# A nanobody against the molybdopterin synthase sulfur carrier subunit

Target, the bacterial molybdopterin synthase sulfur carrier subunit: MRVRYFAWLRSRLNRAEEAVAPPPGVTTLNGLIDYLATLSPGHAAVFEDRSVIRAAINQVFADLDASFAPGDEVAFFPPVTGG

Starting nanobody, numbered sequentially along the chain: QVQLQESGGGLVQAGGSLRLSCAASERISSLAVVGWFRQGPGKEREFAAAISGKDDSTYYADSVKGRFTISRDNDKNTVYLQMNSLKPDDTAVYYCAADDDLLPPLIEAPEMYAYWGQGTQVTVSS

Co-folded model of the target and the binder:
Amino acid sequence: MRVRYFAWLRSRLNRAEEAVAPPPGVTTLNGLIDYLATLSPGHAAVFEDRSVIRAAINQVFADLDASFAPGDEVAFFPPVTGG
Amino acid sequence: QVQLQESGGGLVQAGGSLRLSCAASERISSLAVVGWFRQGPGKEREFAAAISGKDDSTYYADSVKGRFTISRDNDKNTVYLQMNSLKPDDTAVYYCAADDDLLPPLIEAPEMYAYWGQGTQVTVSS
Repeated sequence: MRVRYFAWLRSRLNRAEEAVAPPPGVTTLNGLIDYLATLSPGHAAVFEDRSVIRAAINQVFADLDASFAPGDEVAFFPPVTGG
Repeated sequence: QVQLQESGGGLVQAGGSLRLSCAASERISSLAVVGWFRQGPGKEREFAAAISGKDDSTYYADSVKGRFTISRDNDKNTVYLQMNSLKPDDTAVYYCAADDDLLPPLIEAPEMYAYWGQGTQVTVSS
């Protein structure tokens, strides 16, 4: 699957995207974040506070409890508050 | 890395027209999105228009649809905002913004844009 990073997530990770293969049983965005946070100290830092992270699955906004499929594209970005 | 510079602002009477230009230091075709935001007196910065670098799709805020046209000239490495039928409410500092990637549902969010110009003042008098 593909993960895309925007704004400060992209800057902090110094990457715009990556291909990942999460373990079997990782089916929710929260589970995906748990997995991604193990990949490096940078990943752990980016995903430290989930209250400042929002997501989309295939360009459709999704709560972090939402499930994704093996071929999906997931984007992570900050909350947008004023516009 | 990418530097943006706006020009074309000024004072114009209501009903008039202006064309803003945004020159980029890198090839505009390598930017996934270039857009215009504006901030009026006492207001928050708001989206006006954007153009996708990938397929030339254009996006407009409801407040400017039918009056503003965004376009790009890859040879001149410039994005234009043609503003027609200007109203006093269009008075604002207009900022050019761009990013290396585009997530279309968030095209109106200023937080999604990495590169910003310094702004150009547009004043529409009645």

None of these binders has been made or tested, so all structures and binding effects are predictions.

## CDR3 along the target's strands and loops

The variant L102→E/P104→N gives a large predicted loss. In the parent sequence, both residues lie in CDR3, where L102 hydrogen-bonds through its backbone to target R4 and P104 rests against target Q59. The variant cannot be placed reliably on the target, so its contacts are unknown.

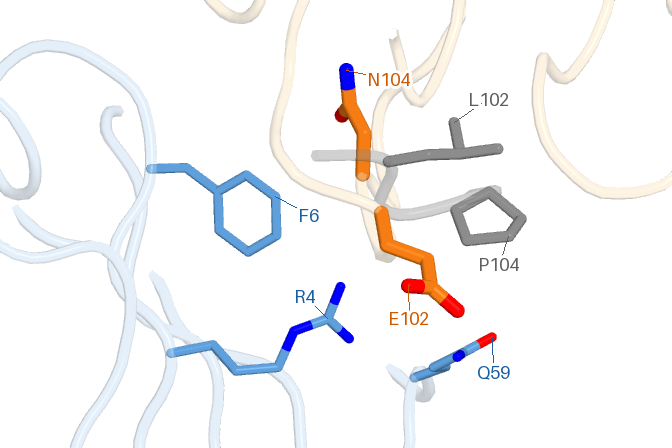
L102→E/P104→N laid onto the parent's pose near target R4, F6 and Q59, with old side chains gray, new ones orange and target residues blue. The close-ups each come from a single predicted structure, whose polar contacts are dashed; the description keeps to bonds found in a majority of the models.

L103→Y/P105→N is predicted to bind far worse. Binder L103 normally sits against target F6, Q59, A75 and F77, and P105 against Q59 and F61. No dependable pose emerges; a bulky tyrosine and a polar amide may suit this largely nonpolar surface poorly.

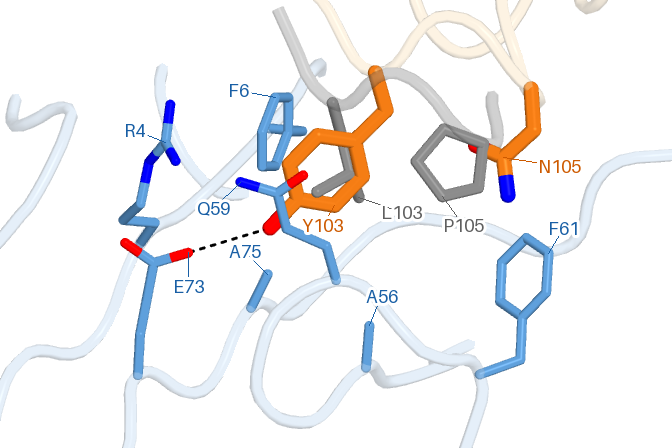
L103→Y/P105→N near target F6, Q59, F61 and A75.

P105→H/P110→Q is expected to hurt badly, and its position on the target is uncertain. Only P105 had steady target contacts, but removing either proline could alter the loop's shape.

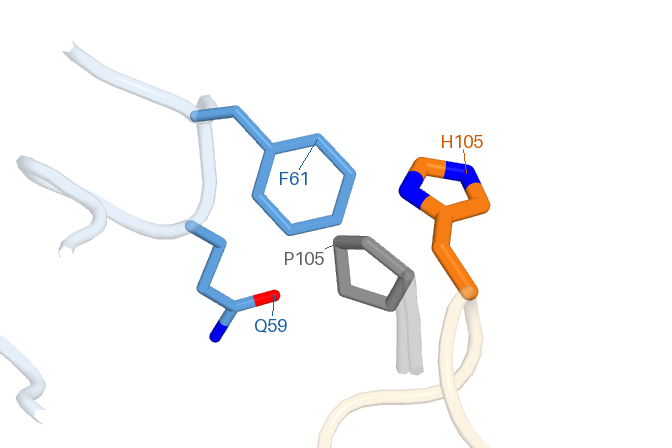
P105→H beside target Q59 and F61.

With P105→V/L106→R, the predicted loss is again large and the pose unresolved. Binder L106 lies against target F61 and F77, so arginine may bring a charge where an uncharged hydrocarbon fits better.

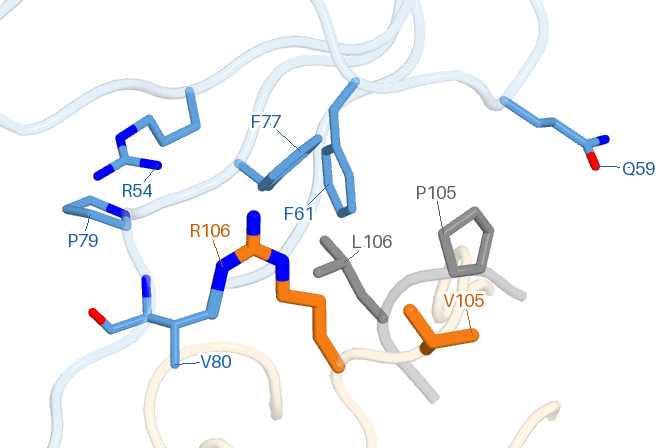
P105→V/L106→R near target Q59, F61, F77 and V80.

D101→M/P110→T is expected to be a weaker binder. The parent's D101 forms a salt bridge with target R4 and touches F6. Methionine cannot pair with that positive charge, a plausible cost, although the model offers no trustworthy pose to check.

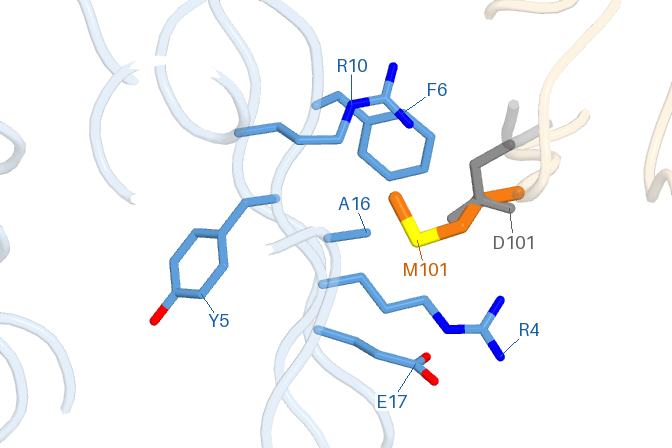
D101→M near target R4, F6 and R10.

D99→E/M112→Q is predicted to bind much worse, with no clear placement. Binder D99 pairs with R10 on a target helix, while M112 covers target F6 and F77. Lengthening the acid could upset the former contact, and a polar glutamine the latter.

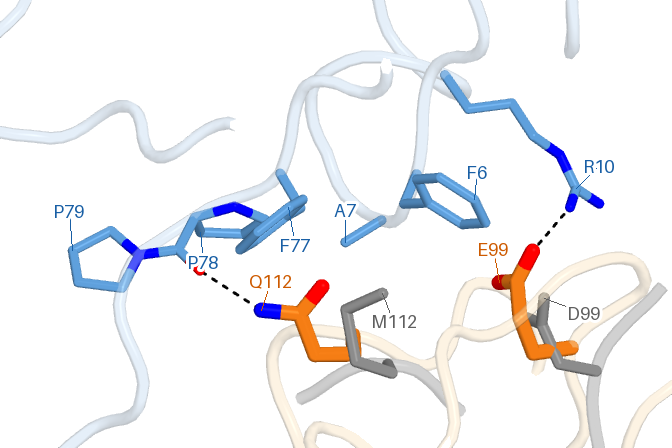
D99→E/M112→Q near target F6, R10 and F77.

A large predicted loss also follows L103→I/P105→D. The binding arrangement is uncertain, but isoleucine branches closer to the backbone than leucine and may fit target F6 and F77 differently. Aspartate could be costly beside the ring of target F61.

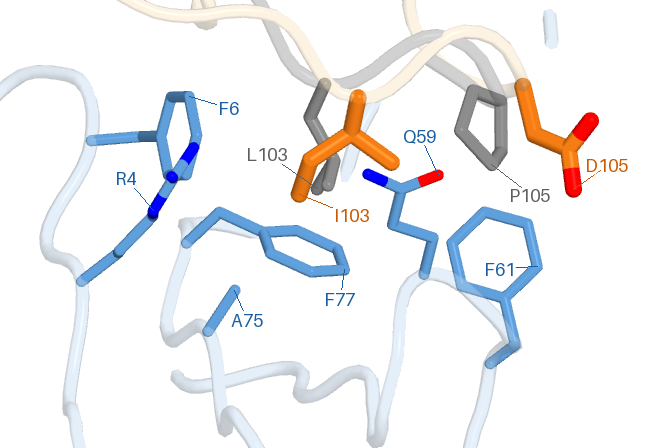
L103→I/P105→D near target F6, Q59, F61 and F77.

## The surface around target F61

P105→M is predicted to bind better. Methionine keeps proline's contacts with target Q59 and F61 and also reaches A56 and V60, although binder L103 loses its packing on A75 and P104 loosens from Q59. A long, flexible, nonpolar side chain probably covers this patch more fully. This variant becomes the parent sequence.

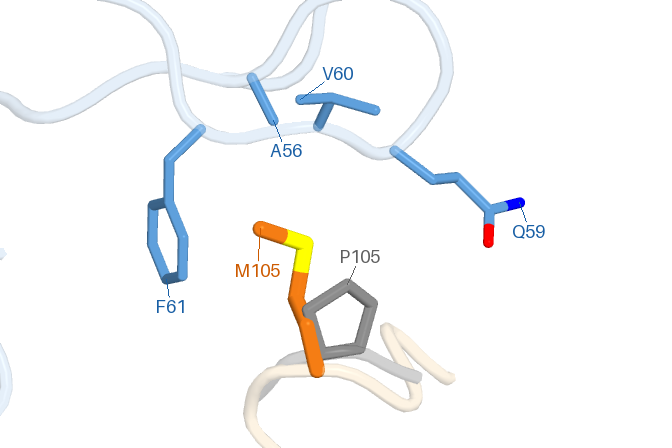
P105→M among target A56, Q59, V60 and F61.

M105→D/L106→I is expected to be a far weaker binder, and no reliable complex is modelled. It replaces the methionine spanning target A56 to F61 with a short acid and reshapes the neighbour touching F61 and F77. Either could spoil the packing.

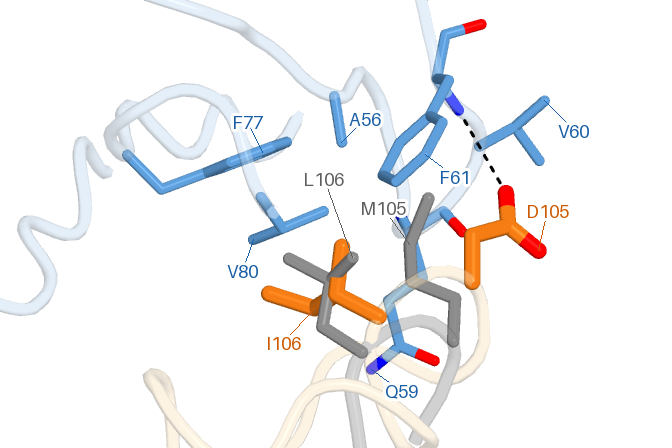
M105→D/L106→I near target A56, V60, F61 and F77.

## The CDR3 flanks and target R10

L102→V/A114→D brings a predicted gain. Binder A114 only grazed target R10, whereas aspartate forms a salt bridge with it. V102 restores the backbone hydrogen bond to target R4, which L102 had come to brush only lightly, and binder L103 regains target A75. The charge pair is an appealing explanation, but the changes are not tested separately. Both enter the parent sequence.

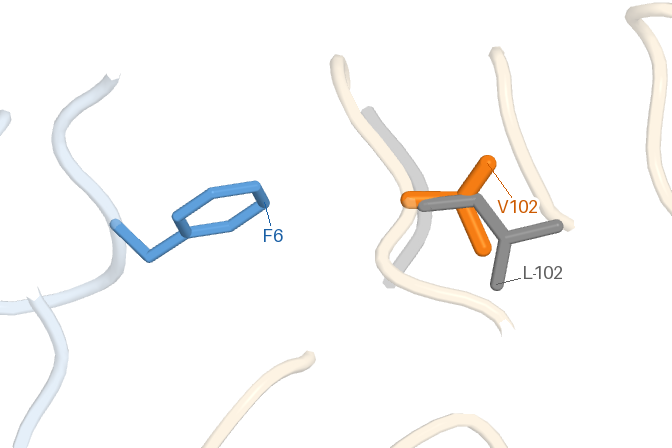
L102→V beside target F6.

L106→F/D114→N is predicted to bind far worse. F106 keeps target F61 and F77 and adds V80. N114 gives up the R10 salt bridge, instead hydrogen-bonding to target S11 and the backbone of A7. Elsewhere, some contacts appear, but binder V102 loses its bond to R4 and L103 leaves A75 and F77. The new contacts apparently cannot make up for the lost charge pair and packing.

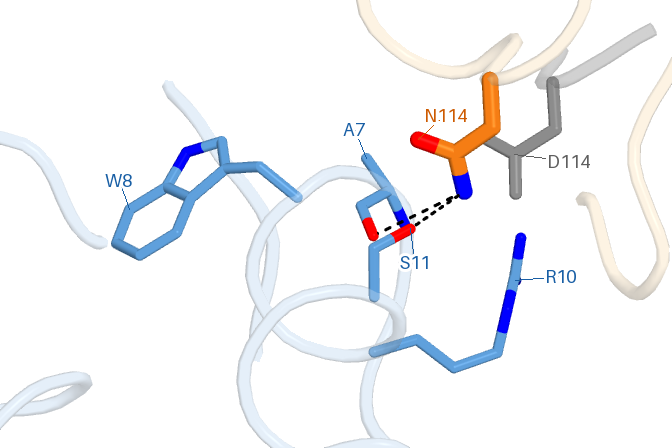
D114→N near target A7, W8, R10 and S11.

D100→E leaves predicted binding about the same. Either acid only skims target R10, so the extra length seems to add nothing. The parent sequence keeps its aspartate.

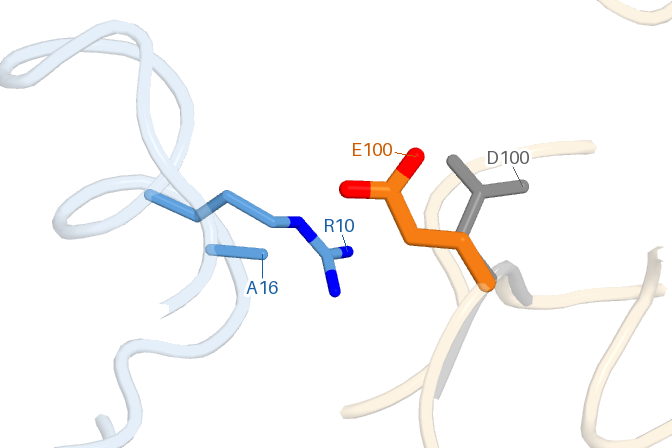
D100→E near target R10 and A16.

D99→T/D101→N is expected to hurt greatly. The salt bridges these residues made with target R10 and R4 both disappear. T99 finds no stable partner, while N101 touches target F6 and R10 and hydrogen-bonds to the backbone of Y5. Binder V102 also loses its bond to R4. Neutral polar groups seem to be poor substitutes for this pair of acids.

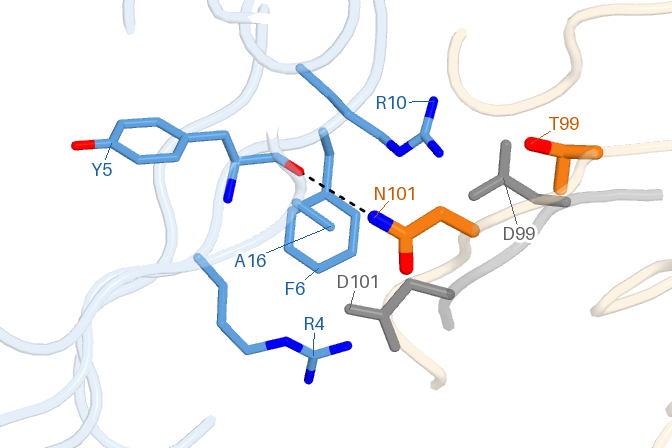
D99→T/D101→N near target R4, Y5, F6 and R10.

## The target loops at Q59 and V80

P104→G/L106→F produces a large predicted loss and no settled pose. Binder P104 now scarcely meets target Q59, but glycine could loosen the loop. Phenylalanine might crowd target F61 and F77; both variants containing it fare poorly, though each carries another change.

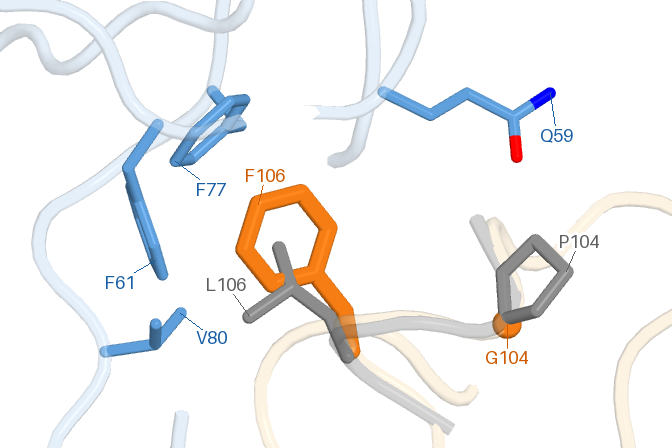
P104→G/L106→F near target Q59, F61, F77 and V80.

D100→Y/E111→V is expected to be a stronger binder. Y100 has no lasting target contact, where D100 had only a glancing one with R10. V111 gives up glutamate's hydrogen bond to target T81, keeps V80 and adds P78, while binder L106 now reaches V80 too. Better nonpolar packing may explain the gain, though tyrosine could contribute indirectly. Both changes are carried forward.

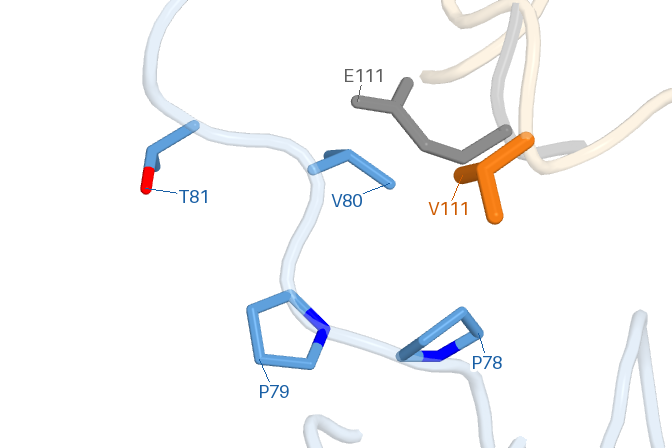
E111→V beside target P78, P79, V80 and T81.

## Across the binder's CDR loops

S52→L, in CDR2, has essentially no predicted effect. Neither residue makes steady contact with the target, and the change is not kept.

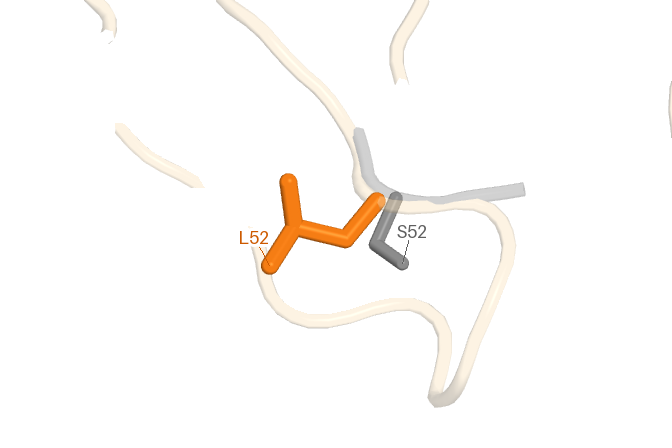
S52→L, with no target residue near enough to draw.

For V34→I, in CDR1, predicted binding is likewise about level. Neither side chain engages the target consistently, so the parent sequence stays as it is.

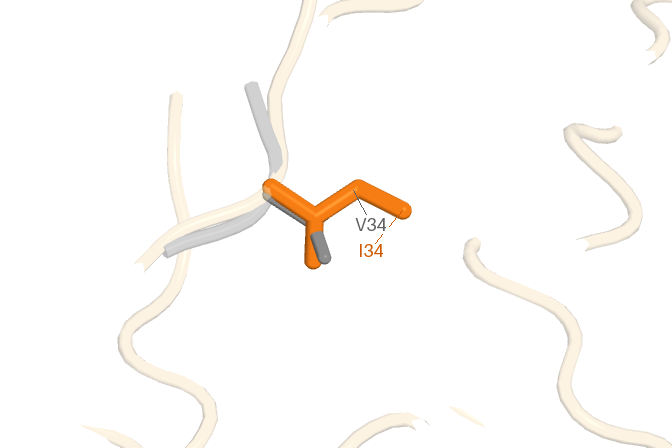
V34→I, with no target residue close enough to show.

M105→I/V111→E is predicted to bind much worse. In this parent, M105 packs on target Q59 and F61, and isoleucine does too, so the contacts reveal no cost there. E111 recovers hydrogen bonding to target T81 but loses P78, and binder L106 slips off V80. This is consistent with a preference for valine at 111, without isolating it.

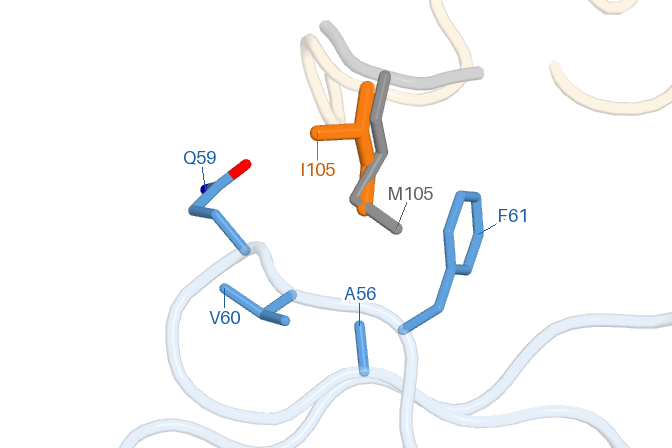
M105→I near target A56, Q59, V60 and F61.

## What the target wants from a binder

The best design carries D100→Y/L102→V/P105→M/E111→V/A114→D and is predicted to bind far better than the start, with a confidently modelled interface.

Final sequence: QVQLQESGGGLVQAGGSLRLSCAASERISSLAVVGWFRQGPGKEREFAAAISGKDDSTYYADSVKGRFTISRDNDKNTVYLQMNSLKPDDTAVYYCAADYDVLPMLIEAPVMYDYWGQGTQVTVSS

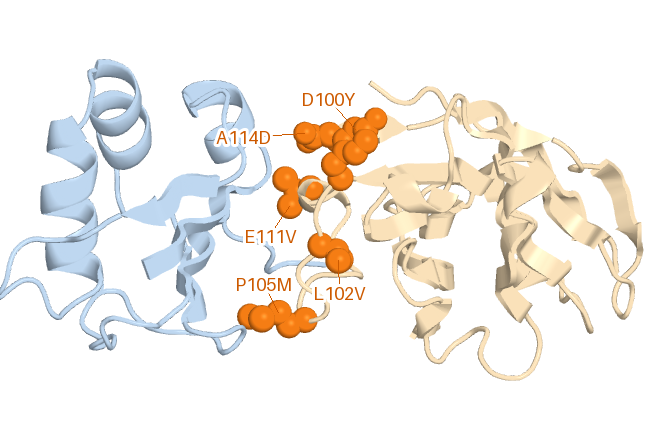
The final complex, with the target pale blue, the binder pale orange and side chains that differ from the start as orange spheres.

The predictions favor a CDR3 with a nonpolar middle and acidic flanks. Binder D99 and D114 pair with target R10, and D101 with R4, which also hydrogen-bonds to the backbone of V102. Binder L103, L106 and M112 cover the aromatic patch of target F6, F61 and F77. Methionine at binder position 105 lies against Q59 and F61 and is the only change to give a predicted gain alone. Small nonpolar residues, binder A109 and V111, suit target V80, with V111 also reaching P78.

The predictions argue against neutralizing those acids, putting polar or charged groups on the aromatic patch, reshaping binder L103 or L106, or replacing P104 or P110. These warnings come from paired changes, so individual blame remains uncertain. Substitutions at binder positions 34 and 52, outside the steady contacts, make little predicted difference.